User: The site on YgiN, a quinol monooxygenase from Bartonella, mixes greasy helix and strand residues with charged and polar ones. A nanobody has to cover nonpolar surface there without stripping water from polar groups and leaving them unpaired.

The target sequence: MIKVIAHFYIKPEFVEKTESLFKELVEKSRKEKGCISYELFEVQGDTGHMVFIETWKDKNALDAHSKTEHFVRIIDELTTMSYKEALVTVMTQKL

The starting nanobody: QWQLVESGGGLVQAGGSLRLSCTASGFTVSKYITGWYRQTAGNEREWVAFINRKGETNYADSVKGRFTISRDNAKNTVYLQMNSLKPEDTAVYYCAALQIAGGRKSWGQGTPVTVSS

Co-folded model of the target and the binder:
């Protein structure tokens, strides 16, 4: 199993605009083959700091996710509305 | 095989300008978020600018208004126009293509920029 933690840092003026993008990304990603879970959180007290917590069956499922139309399009837009680079940690289950 | 090759670095006086180029091979640059990073001795690489698939841009605060990222799709090349250069801009500049889902970047070899006072 593959676990992913992805931090996005949305500029305050774009938080409202990005809500529908985040919703679409979560909804469509949950329907992908090999997606075990796909959740989005906002860090309390840190406006625009959004965290994805994802679990994928294997590396092939994660690789396929990165090529989907919804992932490519939505990530492209989010990057231009961020005040700093996204931080992505990909982890293999050990135990 | 993905390759990114940076060029256009050099020595320039403060207040001067340089244009960096990053030519990609093995992939189409406009299909990925691409950008520029820089690294000073003893520090981590810091983000400078991104350009997305649509050609929309984003900049670090430290360079906003002075640097411009652009792309020539026909040449498979990304540019960084650096104006009003300061000694603090002295760094090795790297081009990168982002594969965000995997947390990966494909890097070039870097091009050194020195801004003298």
């Amino acid at each position: 199993m593959i676990k992913v933690i992805a931090h996005f840092y949305i500029k305050p003026e774009f938080v409202e605009k990005t809500e529908s993008l985040f919703k679409e990304l979560v909804e469509k990603s949950r329907k992908e083959k090999g997606c075990i879970s796909y959740e989005l959180f906002e860090v309390q007290g840190d406006t625009g700091h959004m965290v994805f917590i994802e679990t994928w069956k294997d590396k092939n499922a994660l690789d396929a996710h990165s090529k989907t139309e919804h992932f490519v399009r939505i990530i492209d837009e989010l990057t231009t509305m961020s005040y700093k680079e996204a931080l992505v940690t990909v982890m293999t289950q050990k135990l | 095989q993905w390759q990114l090759v940076e060029s256009g670095g050099g020595l320039v006086q403060a207040g001067g300008s340089l244009r960096l180029s990053c030519t990609a091979s093995g992939f189409t640059v406009s299909k990925y978020i691409t950008g520029w990073y820089r690294q000073t001795a003893g520090n981590e690489r810091e983000w400078v600018a991104f350009i997305n698939r649509k050609g929309e841009t984003n900049y670090a605060d430290s360079v906003k208004g002075r640097f411009t990222i652009s792309r020539d799709n026909a040449k498979n090349t990304v540019y960084l126009q650096m104006n009003s250069l300061k000694p603090e801009d002295t760094a090795v500049y790297y081009c990168a293509a982002l594969q965000i889902a995997g947390g990966r970047k494909s890097w070039g070899q870097g091009t050194p920029v020195t801004v003298s006072s």

How does this design meet the site?

Advisor: Every structure and outcome here is a computed prediction, so real binding may differ. Numbering runs sequentially along each chain, without an antibody scheme.

The binder's Ile33, Asn52 and Arg53 gather around Asp76 on a target helix, while its Ile100 and Ala101 touch target Ile75, Ser66 and Phe71. Binder Tyr37, Trp47, Phe50, Asn58 and Lys105 reach target loop residues, including Lys11, Lys84 and Glu85.

User: Would Ile100Phe with Ala101Tyr hurt how this binder sticks to the target?

Advisor: No, the pair is predicted to help, and this variant becomes the running best. In CDR3, Phe100 keeps the contact with target Ile75 and adds Ala6, Phe8, Phe71, Ala86 and Val88. Binder Tyr101 extends beyond target Ser66 and Phe71 to Val4, Leu62, Val88 and Val90, and hydrogen bonds to Glu54 and His65. Burying more nonpolar surface may explain the gain, though neither mutation can be credited alone.

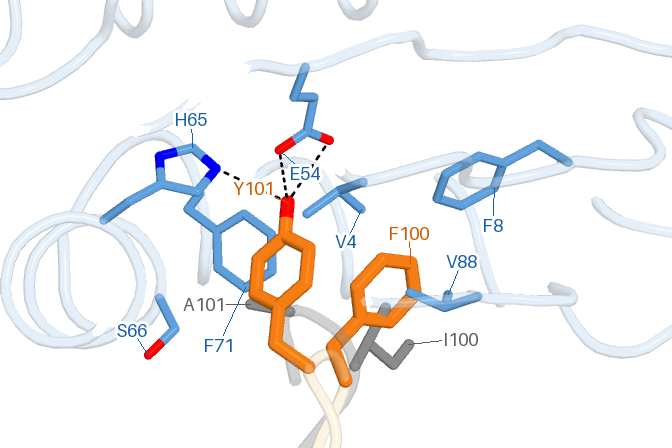
Ile100Phe and Ala101Tyr, with old side chains gray, new ones orange, and target residues including Phe8, Glu54, His65 and Phe71 blue. These views use one predicted model apiece and draw its polar contacts as dashes; a bond that most other predictions lack is treated as absent in the text.

User: Is binding better after Arg53His, or not?

Advisor: Not in this prediction. It's worse. Arg53 in CDR2 lies against target Val72 and holds Asp76 through a salt bridge and a backbone hydrogen bond. The histidine variant has no reliable placement on the target, so its contacts offer no explanation.

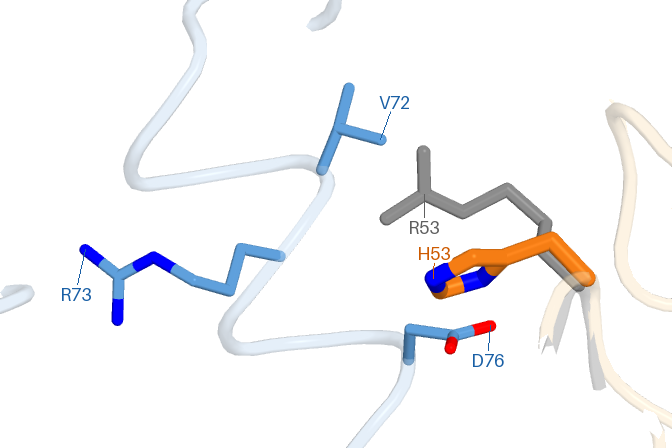
Arg53His, laid onto the earlier design's pose, beside target Val72, Arg73 and Asp76.

User: Predict the outcome of Arg53Ala plus Phe100Tyr on complex formation.

Advisor: Complex formation is predicted to be strongly disfavoured. Alanine cannot form arginine's salt bridge to target Asp76, and tyrosine adds a hydroxyl to a ring with nonpolar neighbours such as target Phe8 and Ile75. Either could be costly, but the variant's pose is uncertain.

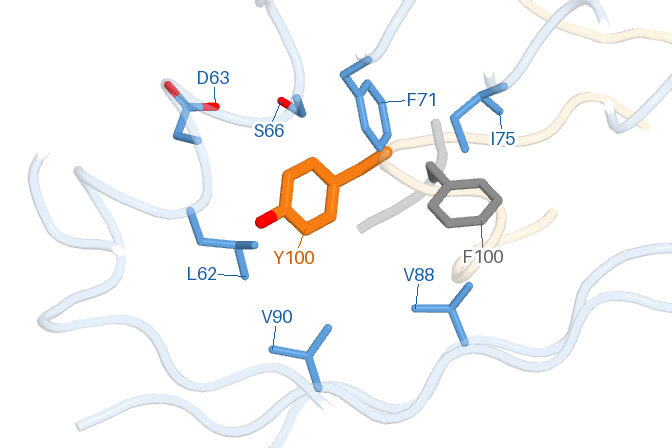
Phe100Tyr, with target residues including Leu62, Phe71, Ile75 and Val88.

User: Characterise the effect of Arg53Ile on binding.

Advisor: Unfavourable: binding is expected to suffer. Isoleucine keeps the backbone hydrogen bond to target Asp76 but loses the salt bridge and the Val72 contact. Binder Lys54 gains a backbone hydrogen bond to that aspartate, while Tyr101 leaves target Val90. A hydrocarbon side chain is plausibly a poor neighbour for the carboxylate.

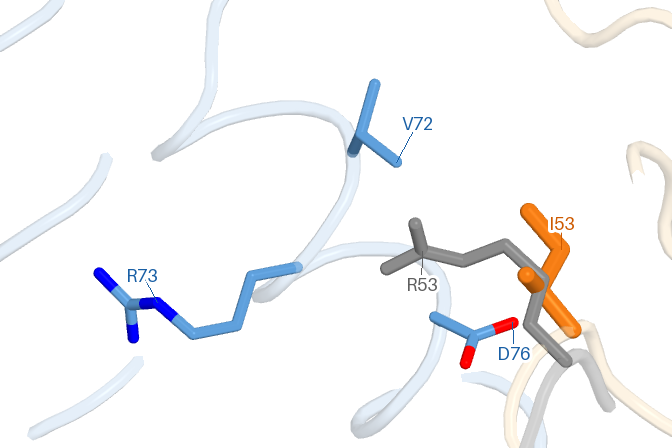
Arg53Ile beside target Val72, Arg73 and Asp76.

User: Is complex formation favoured or disfavoured by Phe50Leu with Gly102Phe?

Advisor: Favoured, the prediction says, and both mutations join the running best. Framework Phe50 rests on target Thr79 and Glu85, whereas leucine only grazes Thr79 and Thr80. In CDR3, Phe102 reaches target Leu62, where glycine has no steady contact. The binder also loses Trp47's contact with target Tyr83 and Lys105's salt bridge to target Glu85. The new hydrophobic contact may outweigh these losses, but the two mutations are not separated.

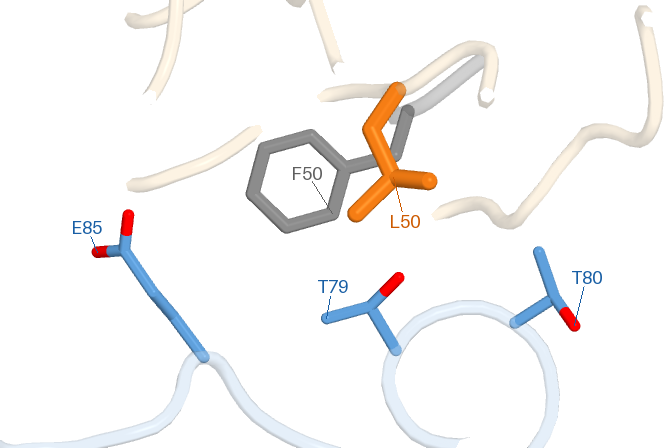
Phe50Leu beside target Thr79, Thr80 and Glu85.

User: Is the variant with Arg53Tyr and Phe100Trp a weaker or stronger partner?

Advisor: Weaker, as modelled. Tyr53 touches target Asp76 without arginine's salt bridge or backbone hydrogen bond. Trp100 meets target Val72 in place of the patch around Phe8 and Ile75, and binder Tyr101 loses packing against target Val4, Glu54 and Leu62. Binder Trp47 gains target Ser82, Tyr83 and Glu85, which suggests that the whole nanobody shifts.

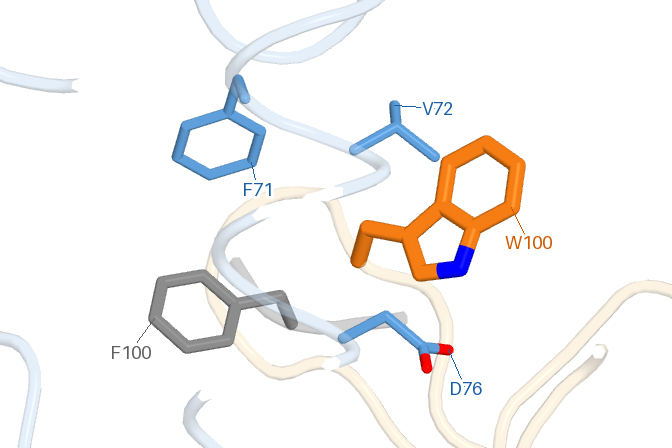
Phe100Trp, with the old binder laid onto the new pose, near target Phe71, Val72 and Asp76.

User: Would Ile33His hurt how the binder sticks?

Advisor: Yes, it's predicted to hurt badly. Ile33 in CDR1 sits against target Asp76 and Thr79. Histidine keeps the threonine contact and hydrogen bonds to the aspartate, but packing is lost between binder Arg53 and target Asp76, and between binder Phe100 and target Ala6. The new hydrogen bond may come at the expense of its neighbours' fit.

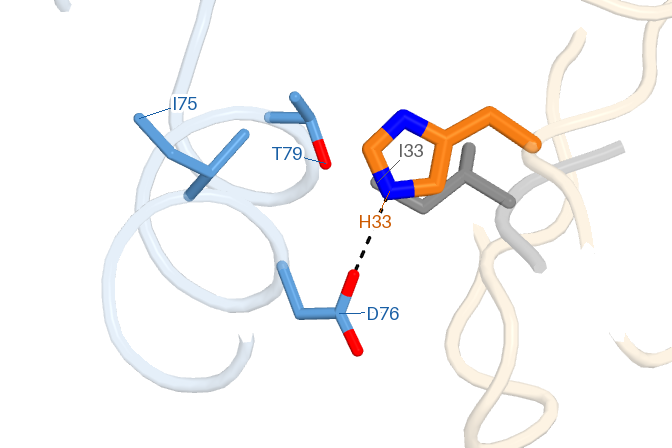
Ile33His beside target Ile75, Asp76 and Thr79.

User: Is binding better after Arg53Lys and Tyr101Asp, or not?

Advisor: No, it's computed to be far worse, and no dependable pose emerges. Lysine keeps the positive charge but lacks arginine's forked group for pairing with target Asp76. Aspartate puts a charge where tyrosine lies among target Val4, Leu62, Phe71 and the acidic Glu54. Burial and repulsion could both penalise it, though the blame cannot be divided between the mutations.

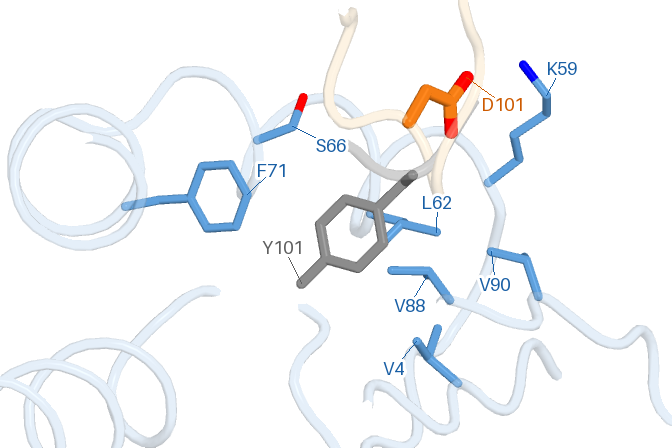
Tyr101Asp, laid onto the earlier design's pose, among target residues including Val4, Leu62, Phe71 and Val88.

User: Predict the outcome of Tyr101Ala on complex formation.

Advisor: Complex formation is predicted to be favoured, making this the running best. Of tyrosine's broad set of target contacts, alanine keeps only Ser66, and the hydrogen bonds to Glu54 and His65 disappear. Binder Phe100 loses target Ala6, while binder Lys105 regains its salt bridge to target Glu85. That bridge may contribute, but the contacts do not fully explain why the smaller residue does better.

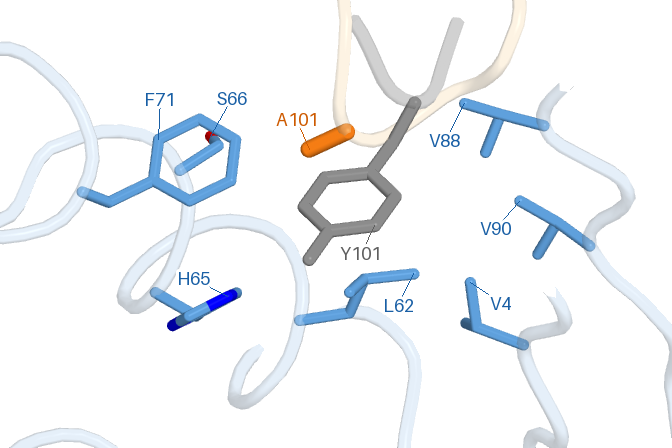
Tyr101Ala among target residues including Leu62, His65, Ser66 and Phe71.

User: Characterise the effect of Asn52Lys on binding.

Advisor: Very unfavourable: predicted binding suffers greatly. Asn52 in CDR2 hydrogen bonds to the backbone of target Asp76 and touches Thr80. Lysine is probably too long to reproduce that close fit, although the variant cannot be placed with confidence.

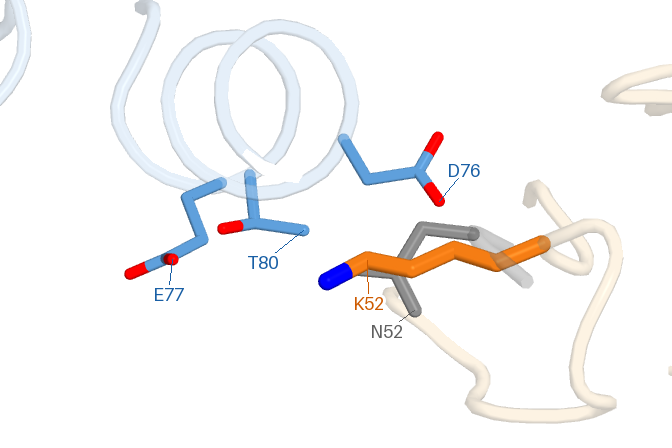
Asn52Lys near target Asp76, Glu77 and Thr80.

User: Is complex formation favoured or disfavoured by Lys54Asn with Asn58Thr?

Advisor: Disfavoured, by prediction. Position 54 in CDR2 only brushes the target with either side chain. Framework Asn58, however, hydrogen bonds to target Lys11 and the backbones of Thr79 and Ser82, and threonine makes none of these bonds. Binder Ile33 and Asn52 also slip off target Thr79 and Thr80, respectively. The lost hydrogen bonds are the likelier cause, though no variant isolates them.

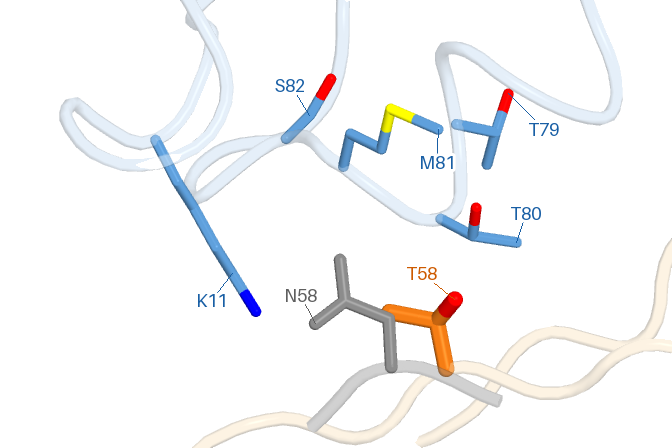
Asn58Thr beside target Lys11, Thr79, Thr80, Met81 and Ser82.

User: Is the Asn52Tyr variant a weaker or stronger partner?

Advisor: Much weaker, it appears from the prediction. Tyrosine lies on target Thr79 and Thr80 but gives up the hydrogen bond to the Asp76 backbone. Binder Asn58 also loses its bonds to target Lys11 and Thr79 and its contact with Thr80. Together with the lysine result, this suggests that position 52 has room only for a compact side chain.

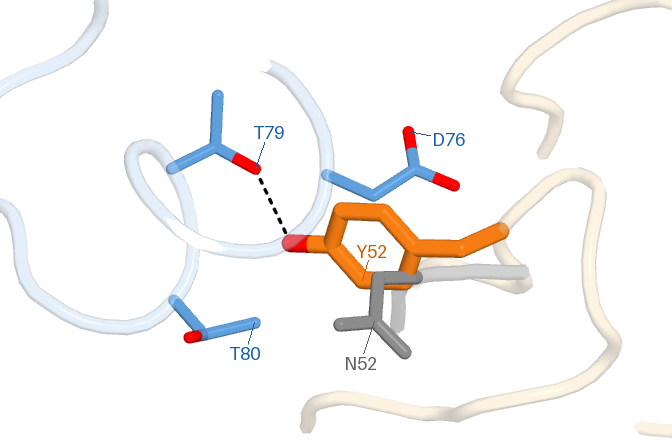
Asn52Tyr beside target Asp76, Thr79 and Thr80.

User: Would Arg53His, made on the present running best, hurt how the binder sticks?

Advisor: No, here it's expected to help, and it is carried forward. Histidine keeps the packing against target Val72 and Asp76 and the backbone hydrogen bond, and replaces the salt bridge with a side-chain hydrogen bond. Binder Phe100 takes over target Thr79 from Ile33, binder Asn52 loses target Thr80, and binder Arg104 nears the like-charged target Lys59.

The same mutation fares worse before Leu50, Ala101 and Phe102 are in place, so its value seems to depend on the surrounding residues.

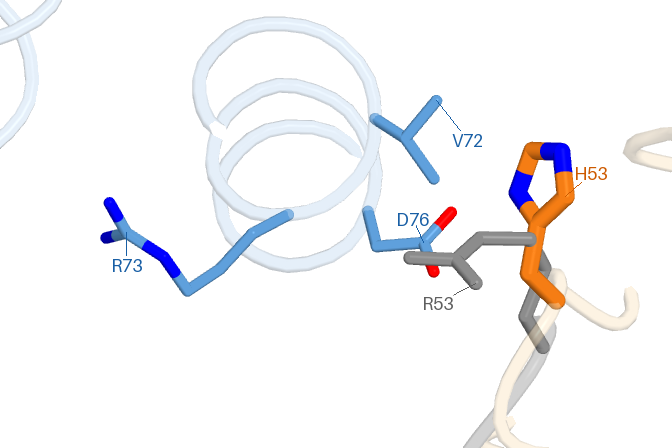
Arg53His beside target Val72, Arg73 and Asp76.

User: Is binding better after Phe100His, or not?

Advisor: No, it's predicted to be far worse. Phenylalanine covers target Phe8, Ile75, Thr79 and Ala86, whereas histidine merely skims Ser66. Despite added packing by Ile33 and Trp47, the binder loses Asn52's bond to the target backbone, His53's contact with target Val72 and Ala101's with target Ser66. The polar ring probably suits this largely nonpolar patch poorly.

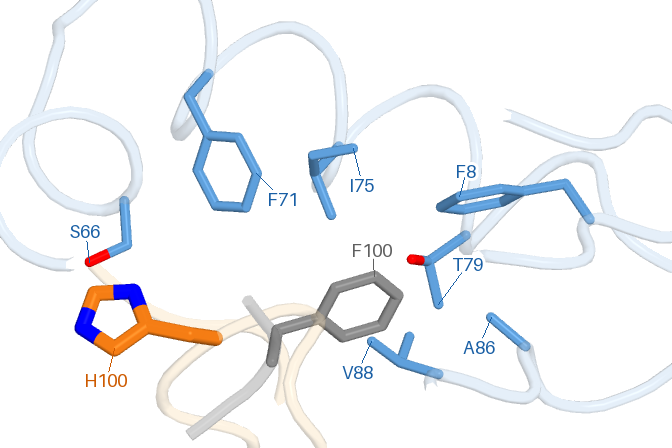
Phe100His with target residues including Phe8, Ser66, Ile75 and Ala86.

User: Predict the outcome of Lys105Asn on complex formation.

Advisor: Complex formation is predicted to be heavily disfavoured. This CDR3 residue's salt bridge to target Glu85 becomes a hydrogen bond from a shorter, neutral side chain. Binder Asn52 loses its bond to the target backbone and Ala101 leaves target Ser66, while packing shifts around binder Ile33 and Phe100. Lysine's charge and reach may help to seat the whole interface.

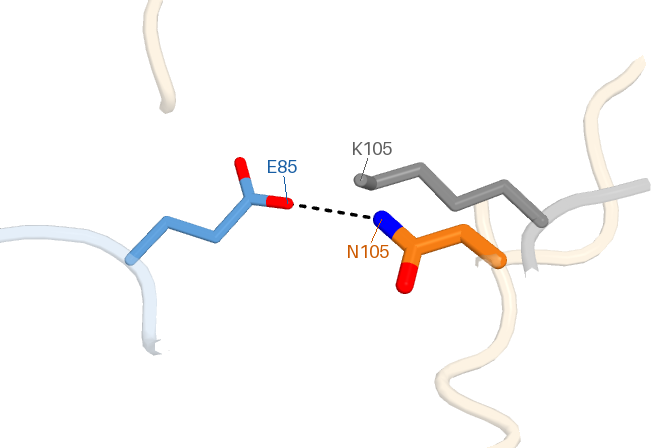
Lys105Asn beside target Glu85.

User: Characterise the effect of His53Lys with Phe102Lys on binding.

Advisor: Strongly unfavourable: modelled binding suffers. Lys53 retains the packing and backbone hydrogen bond but lacks histidine's side-chain bond to target Asp76, and forms no salt bridge. Phe102 lies across target Lys59, Leu62 and Asp63, whereas lysine leaves that helix and scarcely reaches Val90. Either loss could matter, and renewed packing by binder Ile33 and Asn52 does not compensate.

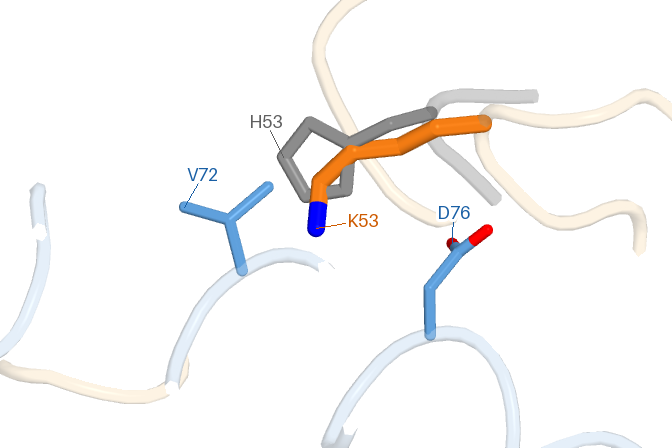
His53Lys beside target Val72 and Asp76.

User: Is complex formation favoured or disfavoured by Phe100Ile?

Advisor: Favoured, according to the prediction, so this becomes the running best. Isoleucine keeps target Ile75 but gives up Phe8, Thr79 and Ala86, while binder Leu50 settles against target Thr79. A smaller hydrophobic residue may let the rest of the binder sit better, though the contacts alone do not establish why.

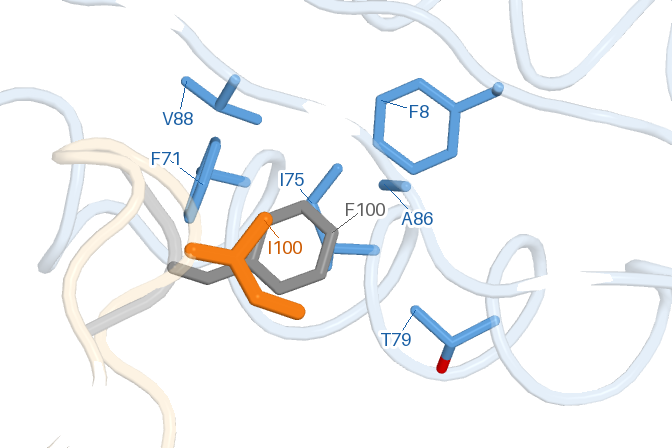
Phe100Ile with target residues including Phe8, Ile75, Thr79 and Ala86.

User: Which design is best overall?

Advisor: It is that variant, with this sequence: QWQLVESGGGLVQAGGSLRLSCTASGFTVSKYITGWYRQTAGNEREWVALINHKGETNYADSVKGRFTISRDNAKNTVYLQMNSLKPEDTAVYYCAALQIAFGRKSWGQGTPVTVSS

It is predicted to bind far better than the start, with a confidently modelled interface. It differs only by Phe50Leu, Arg53His and Gly102Phe, since positions 100 and 101 are back to their starting residues.

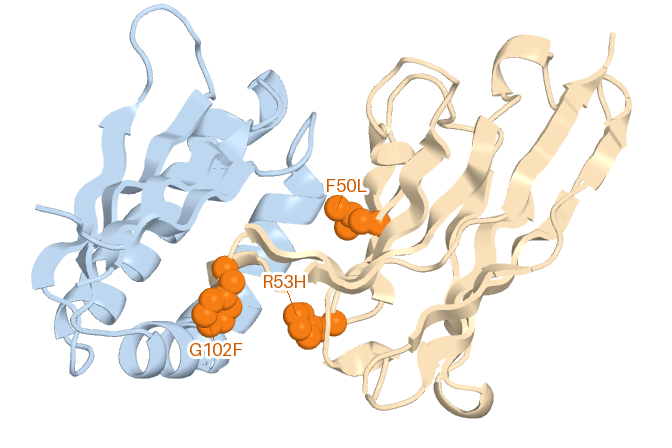
The whole final complex, with the target pale blue, the binder pale orange and the side chains that differ from the start as orange spheres.

User: What does this target want from a binder?

Advisor: The predictions favour closely fitted polar partners. Target Asp76 is best served by a compact Asn52 bonding to its backbone and, at binder position 53, histidine or arginine according to context. Target Glu85 pairs with a positive Lys105 and also hydrogen bonds to binder Tyr37, which no variant tests. Binder Asn58 links target Lys11 with the Thr79 and Ser82 backbones.

Around these, the predictions favour nonpolar binder residues: Ile33 by target Thr79, Ile100 on target Ile75, a small Ala101 by target Ser66 and Phe71, and the jointly introduced Leu50 and Phe102, the latter lying over target Leu62.

They argue against long or bulky residues at 52, histidine at 33 or 100, isoleucine at 53 and losing the charge at 105. Charges at 101 and 102 are also suspect, though seen only alongside other mutations. Aromatic rings at 100 and 101 help together in the starting design but yield to smaller residues later, so avoid adding bulk merely to touch more of the target.